# An antibody Fv against an anti-sigma factor antagonist

The target is an anti-sigma factor antagonist from Eubacteriales, or possibly one domain of it. The binding site is mostly helical, with a few loop residues, and mixes hydrophobic, polar and charged side chains.

Target sequence: MECEYQIKGTTLRIFLPQELDHHVSARLREEADLMVETHFIRTIIFDFSGTDWMDSSGIGVILGRYKNMKLSGGHVYAVHLNERMKKIFAMSGMEHLMEEE

Starting Fv: VH: QVQLQQSGAELARPGASVKLSCKASGYDFDLYPTQWLKQRPGQGLEWIGAILPFRDLTKFTQKFKDKATLTADKSSTTAYMQLSSLASEDSAVYYCARISFFADEKDYWGQGTTLTVSS VL: QAVVTQESALTTSPGETVTLTCRSSTGAIDDLHFTNWVQEKPDHLFTGLIGGDLGRFPGVPARFSGSLIGDKAALIITGAQTEDEAIYFCALLLGTHLVFGGGTKLTVL

The two are predicted to dock like this:
């Protein structure tokens, strides 16, 4: 299970796998950070349309990318969250990242 | 290793204010909410609220919105709770914690700070 | 205003299976309530046992398990031991707040 990436201009869209666990989060951190640097990304969109589960490592990788993008004047959004993912975002203080498409 | 170290016992008079501290170490303090709880003698635990230091984002149980103020100092990795207009019902042990909702990481609890409000 | 209710006290014996329950005044407990279980030992030693995903925290003995049974949450101790004598709290995510139960004092004779 791996993330899928799409770049349009300075926007990086990340399609998350069914489970955002510790292994996926480690790869995501490494790959997303590289793409942000090499493609001068100013906006990251985390797409949860295929995601049913995540843990603390998933929360951490999203918040870490948000902190980094905010420091450089960029933006992070999360889209297509199911009800469970929305509750996790609320518990983690990330509800402001949620957007409707 | 993760640790939460709380400030020492407090004795206060009715109507005063007190500021309790919770020093975090061993993790990225900015990115995890710090939870605050109250335990009165012979009572269960009450969740007061939480602060996410990165955003200074706070949430409170309604009962505590006008009683407690939560702040954080990111440079010293220390969370603070100020309790105002103290009364006898504020006498309790207060905990800070990093409560995990997922079993991949454990909970971490401070040792507690005893507050006594006496006339 | 939501109330989370637990048995005030239970007694068991070493080797027995005991079930502690947690009930909400707001209705049936489901997986969107993220029920958490915490053990308190003297002096104010708190240890997380079961996370809101019903998983066991690292280092927690296998005899502890969490589940949803009917409209309640449950902590099951399979083969209780004398060191399991403690106070056990459940906590639920109700709306955006955590609500703790009053705690169950477990005695192991």
């Amino acid at each position: 299970m791996e993330c899928e990436y799409q770049i349009k201009g300075t926007t990086l869209r990340i399609f998350l796998p069914q489970e955002l666990d510790h292994h996926v989060s480690a790869r995501l951190r490494e790959e997303a950070d590289l793409m942000v640097e090499t493609h001068f990304i100013r906006t990251i969109i985390f797409d949860f349309s295929g995601t049913d589960w995540m843990d603390s490592s998933g929360i951490g990788v999203i918040l870490g990318r948000y902190k980094n993008m905010k420091l450089s004047g960029g933006h992070v959004y999360a889209v297509h969250l199911n009800e469970r993912m929305k509750k996790i975002f609320a518990m983690s203080g990330m509800e402001h990242l949620m957007e409707e498409e | 290793q993760v640790q939460l170290q709380q400030s020492g016992a407090e004795l206060a008079r009715p109507g005063a204010s007190v500021k309790l501290s919770c020093k975090a170490s061993g993790y990225d303090f900015d990115l995890y909410p710090t939870q605050w709880l109250k335990q009165r003698p012979g009572q269960g635990l009450e969740w007061i609220g939480a602060i996410l230091p990165f955003r200074d984002l706070t949430k409170f149980t309604q009962k505590f919105k006008d009683k407690a103020t939560l702040t954080a100092d990111k440079s010293s990795t220390t969370a603070y709770m100020q309790l105002s207009s103290l009364a006898s019902e504020d006498s309790a042990v207060y905990y800070c914690a990093r409560i995990s909702f997922f079993a991949d990481e454990k909970d971490y609890w401070g040792q507690g700070t005893t507050l006594t409000v006496s006339s | 205003q939501a109330v989370v209710t637990q048995e005030s006290a239970l007694t068991t014996s070493p080797g027995e299976t005991v079930t502690l329950t947690c009930r909400s005044s707001t209705g049936a407990i489901d997986d969107l309530h993220f029920t958490n279980w915490v053990q308190e030992k003297p002096d104010h030693l708190f240890t997380g046992l079961i996370g809101g995903d019903l998983g066991r925290f690292p280092g927690v003995p296998a005899r502890f398990s969490g589940s949803l049974i009917g409209d309640k949450a449950a902590l099951i101790i399979t083969g209780a031991q004398t060191e399991d004598e403690a106070i056990y709290f459940c906590a639920l995510l109700l709306g955006t707040h955590l609500v703790f139960g009053g705690g169950t004092k477990l005695t192991v004779l």

Structures and changes in binding alike come from computation, with no measurement to confirm them. Binder residues are marked heavy or light and numbered sequentially along each chain. Each step modifies the incumbent, the best design so far, and only a predicted gain is carried forward.

## The heavy-chain loops

Step 1. Heavy R55 lies against target Y66 and hydrogen-bonds to H96, with the like-charged K70 nearby. What does heavy R55F do?

Prediction: a gain, and the replacement is kept. Phenylalanine meets target L63, Y66 and G93. Removing a positive charge near K70 probably helps, even though heavy D30 and K59 lose their salt bridges.

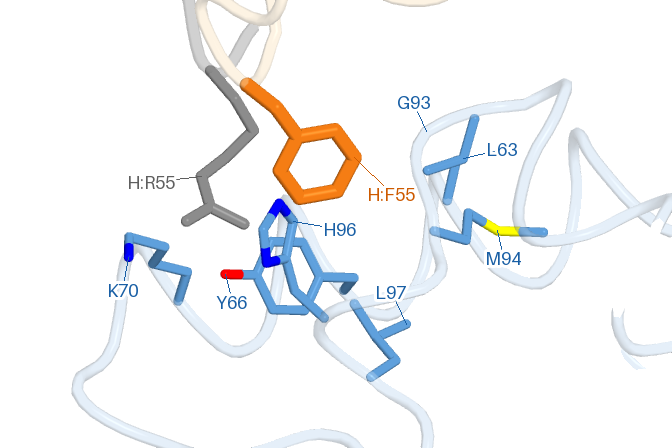
Heavy R55F near target L63, Y66 and K70, with the old side chain gray, the new one orange and target residues blue. Each close-up shows one of several predicted models, with close polar atoms joined by dashes; the text goes by what most predictions agree on, which may be fewer bonds.

Step 2. Heavy D30 grazes target K67, while heavy F102 contacts D55, S56, I59, I88 and M91. How do heavy D30R and F102Y fare together?

Prediction: a large loss, with no reliable model of the complex. Arginine could repel the lysine, or the hydroxyl could be hard to bury, but neither is tested alone.

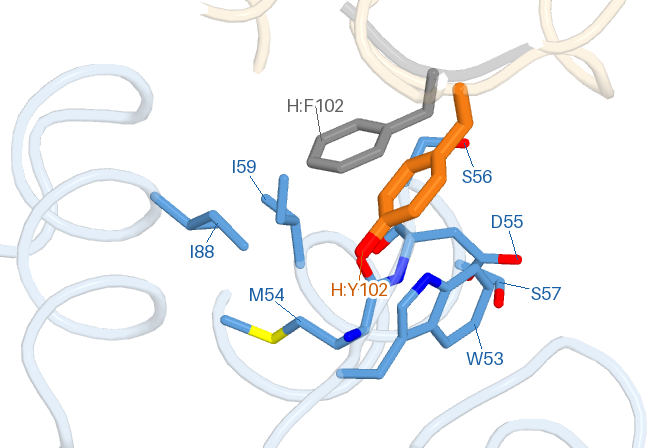
Heavy F102Y, overlaid on the earlier pose, near target D55, I59 and I88.

## Around target M91 and neighboring helices

Step 3. Heavy L31 brushes target L63, and heavy F55 covers L63, Y66 and G93. Light F34 touches target R84, I88 and M91, and light L93 touches K87 and M91. What follows from heavy L31M and F55N with light F34W and L93W?

Prediction: computed binding goes down sharply. The placement is too uncertain to show which replacement is responsible.

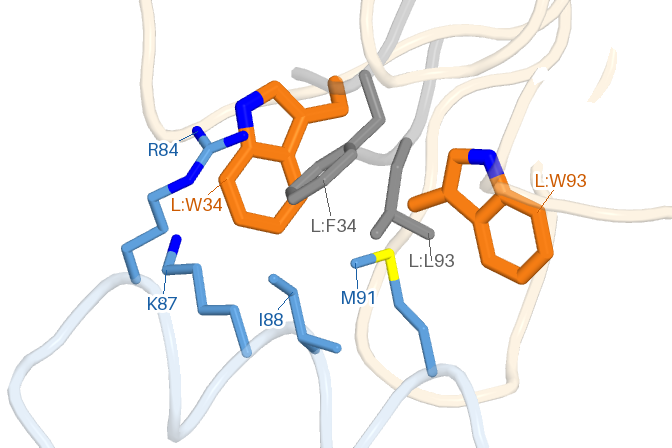
Light F34W and L93W near target R84, K87, I88 and M91.

Step 4. What about light F34W alone, where phenylalanine meets target R84, I88 and M91?

Prediction: a large loss. Tryptophan keeps I88 and M91 but leaves R84, and the backbone hydrogen bond from light D31 to R84 disappears. The larger ring may shift the whole Fv, since new contacts appear with target W53.

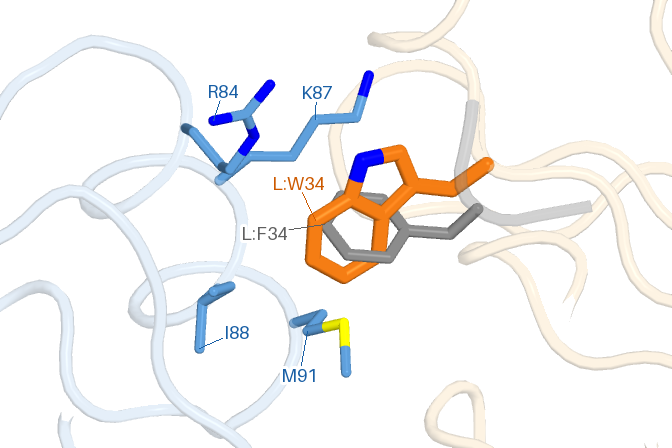
Light F34W near target R84, I88 and M91.

Step 5. Light L93 rests on target K87 and M91, while light T96 has no lasting contact. What comes of light L93W with T96A?

Prediction: computed binding goes up, and both are kept. Tryptophan lies against target M91, alanine skims A90 and M91, and heavy F101 reaches I88. A better fit around M91 is plausible, though the credit belongs to the pair.

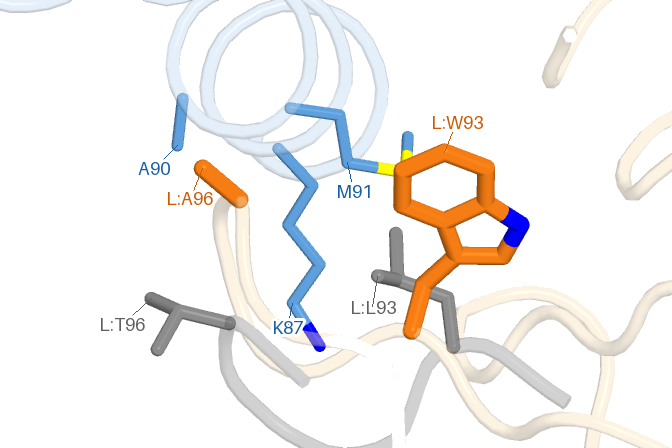
Light L93W and T96A near target K87, A90 and M91.

Step 6. Heavy D28 grazes target K67, heavy F102 contacts D55, S56, I59 and I88, and heavy D104 hydrogen-bonds to S56 near D55. Light L32 touches target E83 and R84, and its backbone bonds to K87. What happens with heavy D28T, F102W and D104Y plus light L32K?

Prediction: a large loss, without a dependable bound arrangement. Crowding by two larger side chains, or disruption of the S56 hydrogen bonds, could contribute.

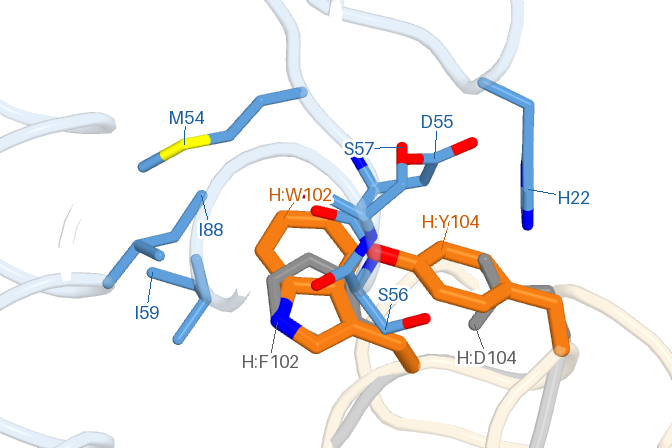
Heavy F102W and D104Y, overlaid on the earlier pose, near target D55, S56 and I59.

Step 7. Light L32 meets target E83, R84 and K87, and light F34 meets R84, K87 and M91. How does the site take light L32I with F34E?

Prediction: computed binding falls steeply. Glutamate forms a salt bridge with target K87, but both positions give up their packing. An exposed charge pair probably cannot repay that, although the replacements are not separated.

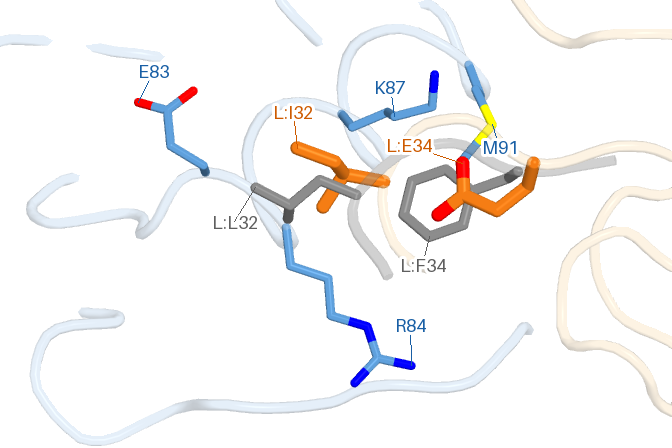
Light F34E and L32I near target E83, R84, K87 and M91.

Step 8. Light W93 lies against target M91. What is the effect of light W93E?

Prediction: a large loss. Glutamate still touches M91 and adds a salt bridge to K87. Since leucine and tryptophan both fare better, this position seems to prefer a hydrophobic side chain.

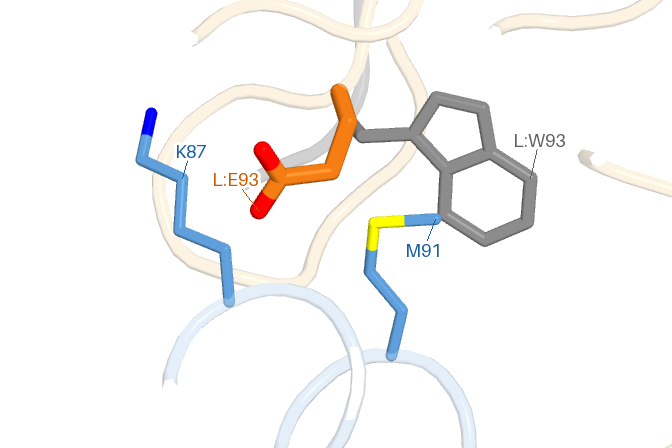
Light W93E near target K87 and M91.

## Ring-bearing positions in both chains

Step 9. Heavy F102 spans target D55, S56, I59 and I88. Does heavy F102L change anything?

Prediction: computed binding stays about level. Leucine retains only D55, but heavy F101 picks up I59 and light F34 picks up I88, which may compensate.

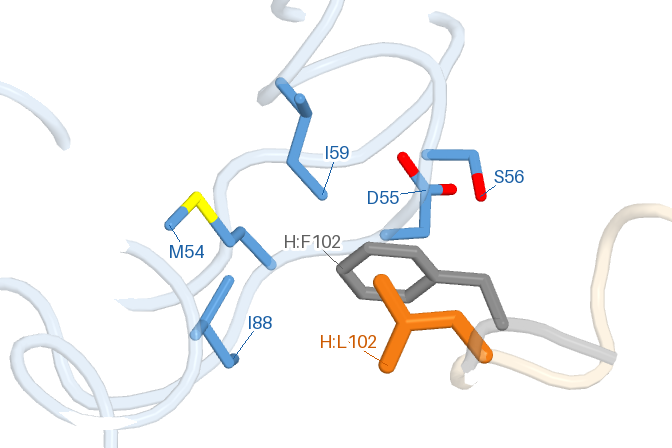
Heavy F102L near target D55, S56, I59 and I88.

Step 10. Heavy F55 now covers target L63, Y66, G93, M94 and H96. Where does heavy F55P lead?

Prediction: no clear change. Proline keeps Y66 and H96, while heavy F54 gains target K70 and L71. This suggests that losing arginine mattered more in step 1 than acquiring an aromatic ring.

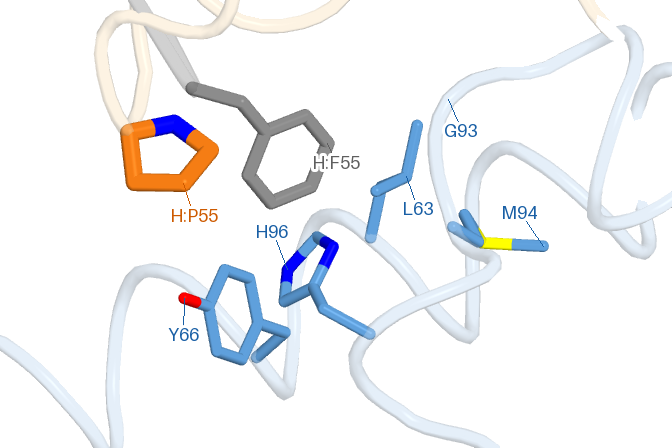
Heavy F55P near target L63, Y66 and H96.

Step 11. Light F34 touches target R84, K87 and M91. How does light F34Y compare?

Prediction: about even. Tyrosine keeps K87 and M91 but leaves R84, so that contact alone is unlikely to explain step 4. A single six-membered ring appears to suit the space.

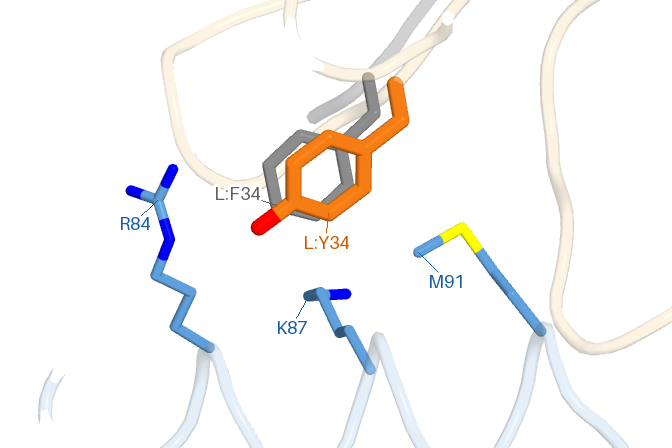
Light F34Y near target R84, K87 and M91.

Step 12. Heavy F54 rests on target Y66 and K67, and light L32 meets E83, R84 and K87. What results from heavy F54P with light L32V?

Prediction: neither gain nor loss. Proline only skims Y66 and valine keeps only R84. A salt bridge from heavy D30 to target K67 may offset the reduced packing.

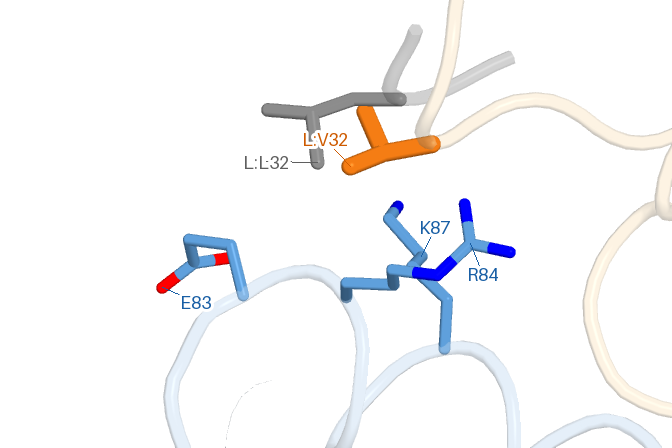
Light L32V near target E83, R84 and K87.

Step 13. With heavy F54 still against target Y66 and K67, what does heavy F54V do?

Prediction: a large gain, giving a new incumbent. Valine keeps both contacts and its backbone hydrogen-bonds to target K70. Heavy D30 and L31 close onto K67, with D30 forming a salt bridge. Valine probably lets the loops approach while preserving the packing that proline gave up.

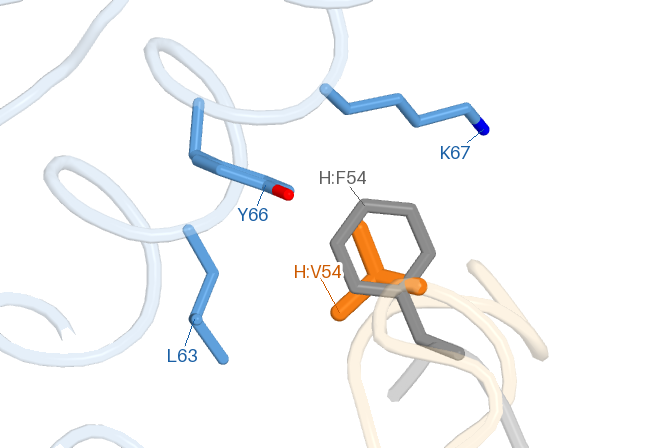
Heavy F54V near target L63, Y66 and K67.

Step 14. Heavy F55 covers target L63, Y66, G93, M94, H96 and L97, and heavy F102 covers M54, D55, S56, I59 and I88. Light F34 meets target R84, I88 and M91, and light W93 meets M91. How do heavy F55I and F102L fare with light F34W and W93K?

Prediction: computed binding drops steeply, and no trustworthy complex emerges. Light F34W is a suspect given step 4, as is a charge at light 93.

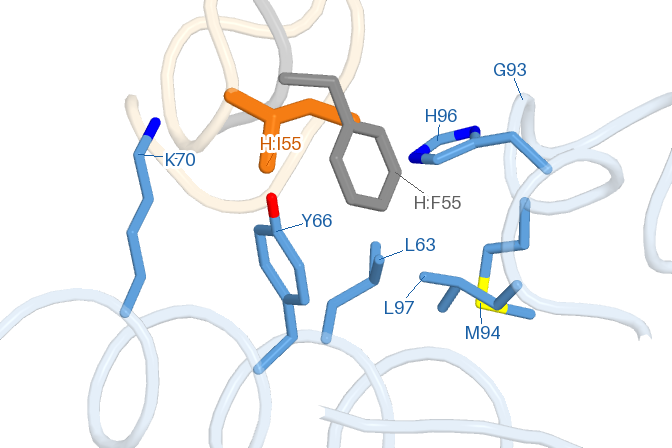
Heavy F55I, overlaid on the earlier pose, near target L63, Y66 and H96.

Step 15. Heavy F102 touches target M54, D55, S56, I59 and I88. What does heavy F102L do alone in this incumbent?

Prediction: essentially no change. Leucine keeps only D55, and light D31 and A96 lose backbone hydrogen bonds. The contacts do not explain why this costs so little.

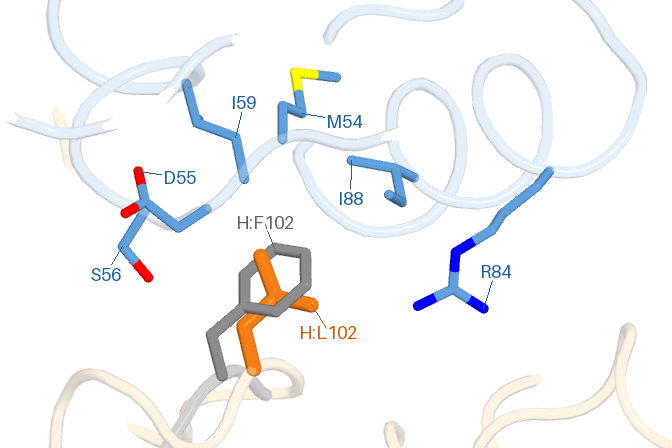
Heavy F102L near target M54, D55, I59 and I88.

Step 16. And heavy F55I alone, replacing the ring that reaches from target L63 and Y66 to L97?

Prediction: computed binding holds steady. Like proline, isoleucine touches just Y66 and H96, so the ring's wider reach seems dispensable.

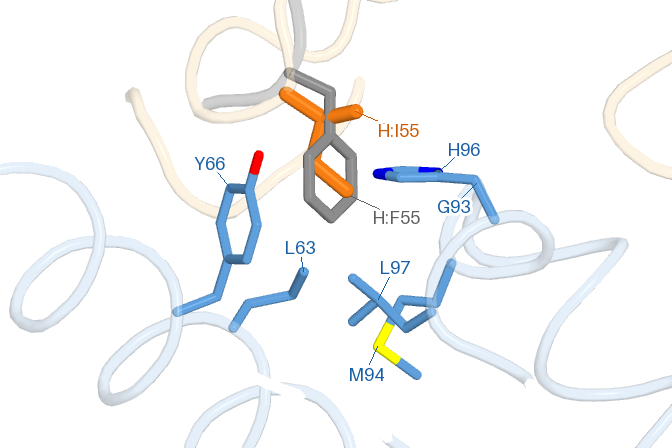
Heavy F55I near target Y66, H96 and L97.

## The rim and the center

Step 17. Heavy D56 has only a glancing contact with target K70. What follows from heavy D56Q?

Prediction: little difference. Glutamine makes no persistent contact, and the original charge probably contributed little.

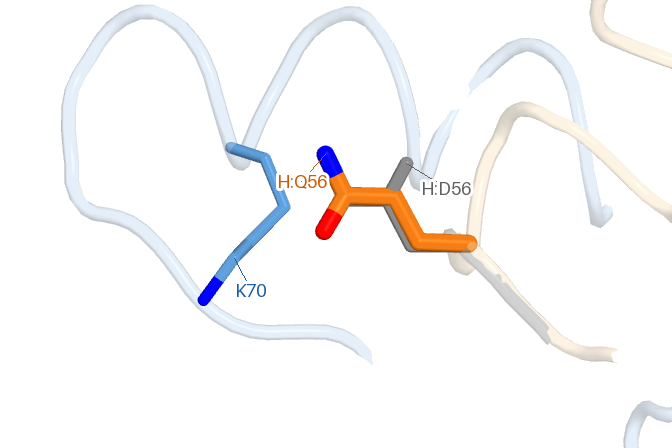
Heavy D56Q near target K70.

Step 18. Heavy P33 and light T35 have no lasting target contact. Heavy F101 touches target I59, I88, M91 and S92, and heavy F102 touches M54, D55, S56, I59 and I88. What comes of heavy P33W, F101L and F102L with light T35I?

Prediction: a gain, and all four are kept. Heavy W33 hydrogen-bonds to the backbone of target M91 and lies over S92 and G93. Heavy L101 keeps I88 and M91, heavy L102 keeps D55, and light I35 stays off the target. Tryptophan may fill unused space, but its contribution is not isolated.

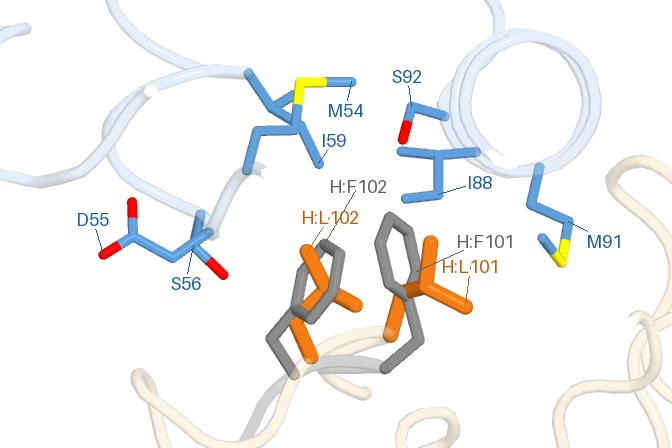
Heavy F102L and F101L near target D55, I59, I88 and M91.

## What this target wants

The best design comes from step 18, a large predicted gain over the start. It carries heavy P33W, F54V, R55F, F101L and F102L, and light T35I, L93W and T96A.

Final Fv: VH: QVQLQQSGAELARPGASVKLSCKASGYDFDLYWTQWLKQRPGQGLEWIGAILPVFDLTKFTQKFKDKATLTADKSSTTAYMQLSSLASEDSAVYYCARISLLADEKDYWGQGTTLTVSS VL: QAVVTQESALTTSPGETVTLTCRSSTGAIDDLHFINWVQEKPDHLFTGLIGGDLGRFPGVPARFSGSLIGDKAALIITGAQTEDEAIYFCALWLGAHLVFGGGTKLTVL

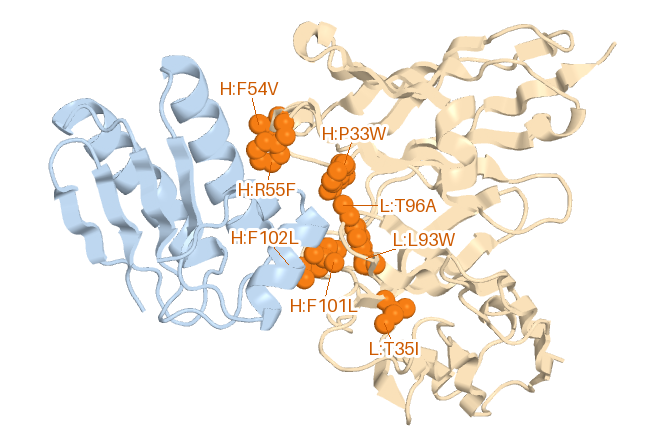
The final complex, with the target pale blue, the binder pale orange and side chains changed from the start as orange spheres.

The predictions favor a hydrophobic collar around target M91: phenylalanine or tyrosine at light 34, tryptophan at light 93 and leucine at heavy 101, with heavy W33 bonding to the backbone. The last three arrived within groups, so their individual worth is less certain.

Against target Y66 and K67, they favor valine at heavy 54 and a nonpolar residue at heavy 55. Heavy D28 and D30 pair with target K67 in the final model, and heavy D104 hydrogen-bonds to S56. Heavy 102 accepts phenylalanine or leucine.

They disfavor arginine at heavy 55, tryptophan at light 34, and trading hydrophobic side chains near target M91 for salt bridges to K87.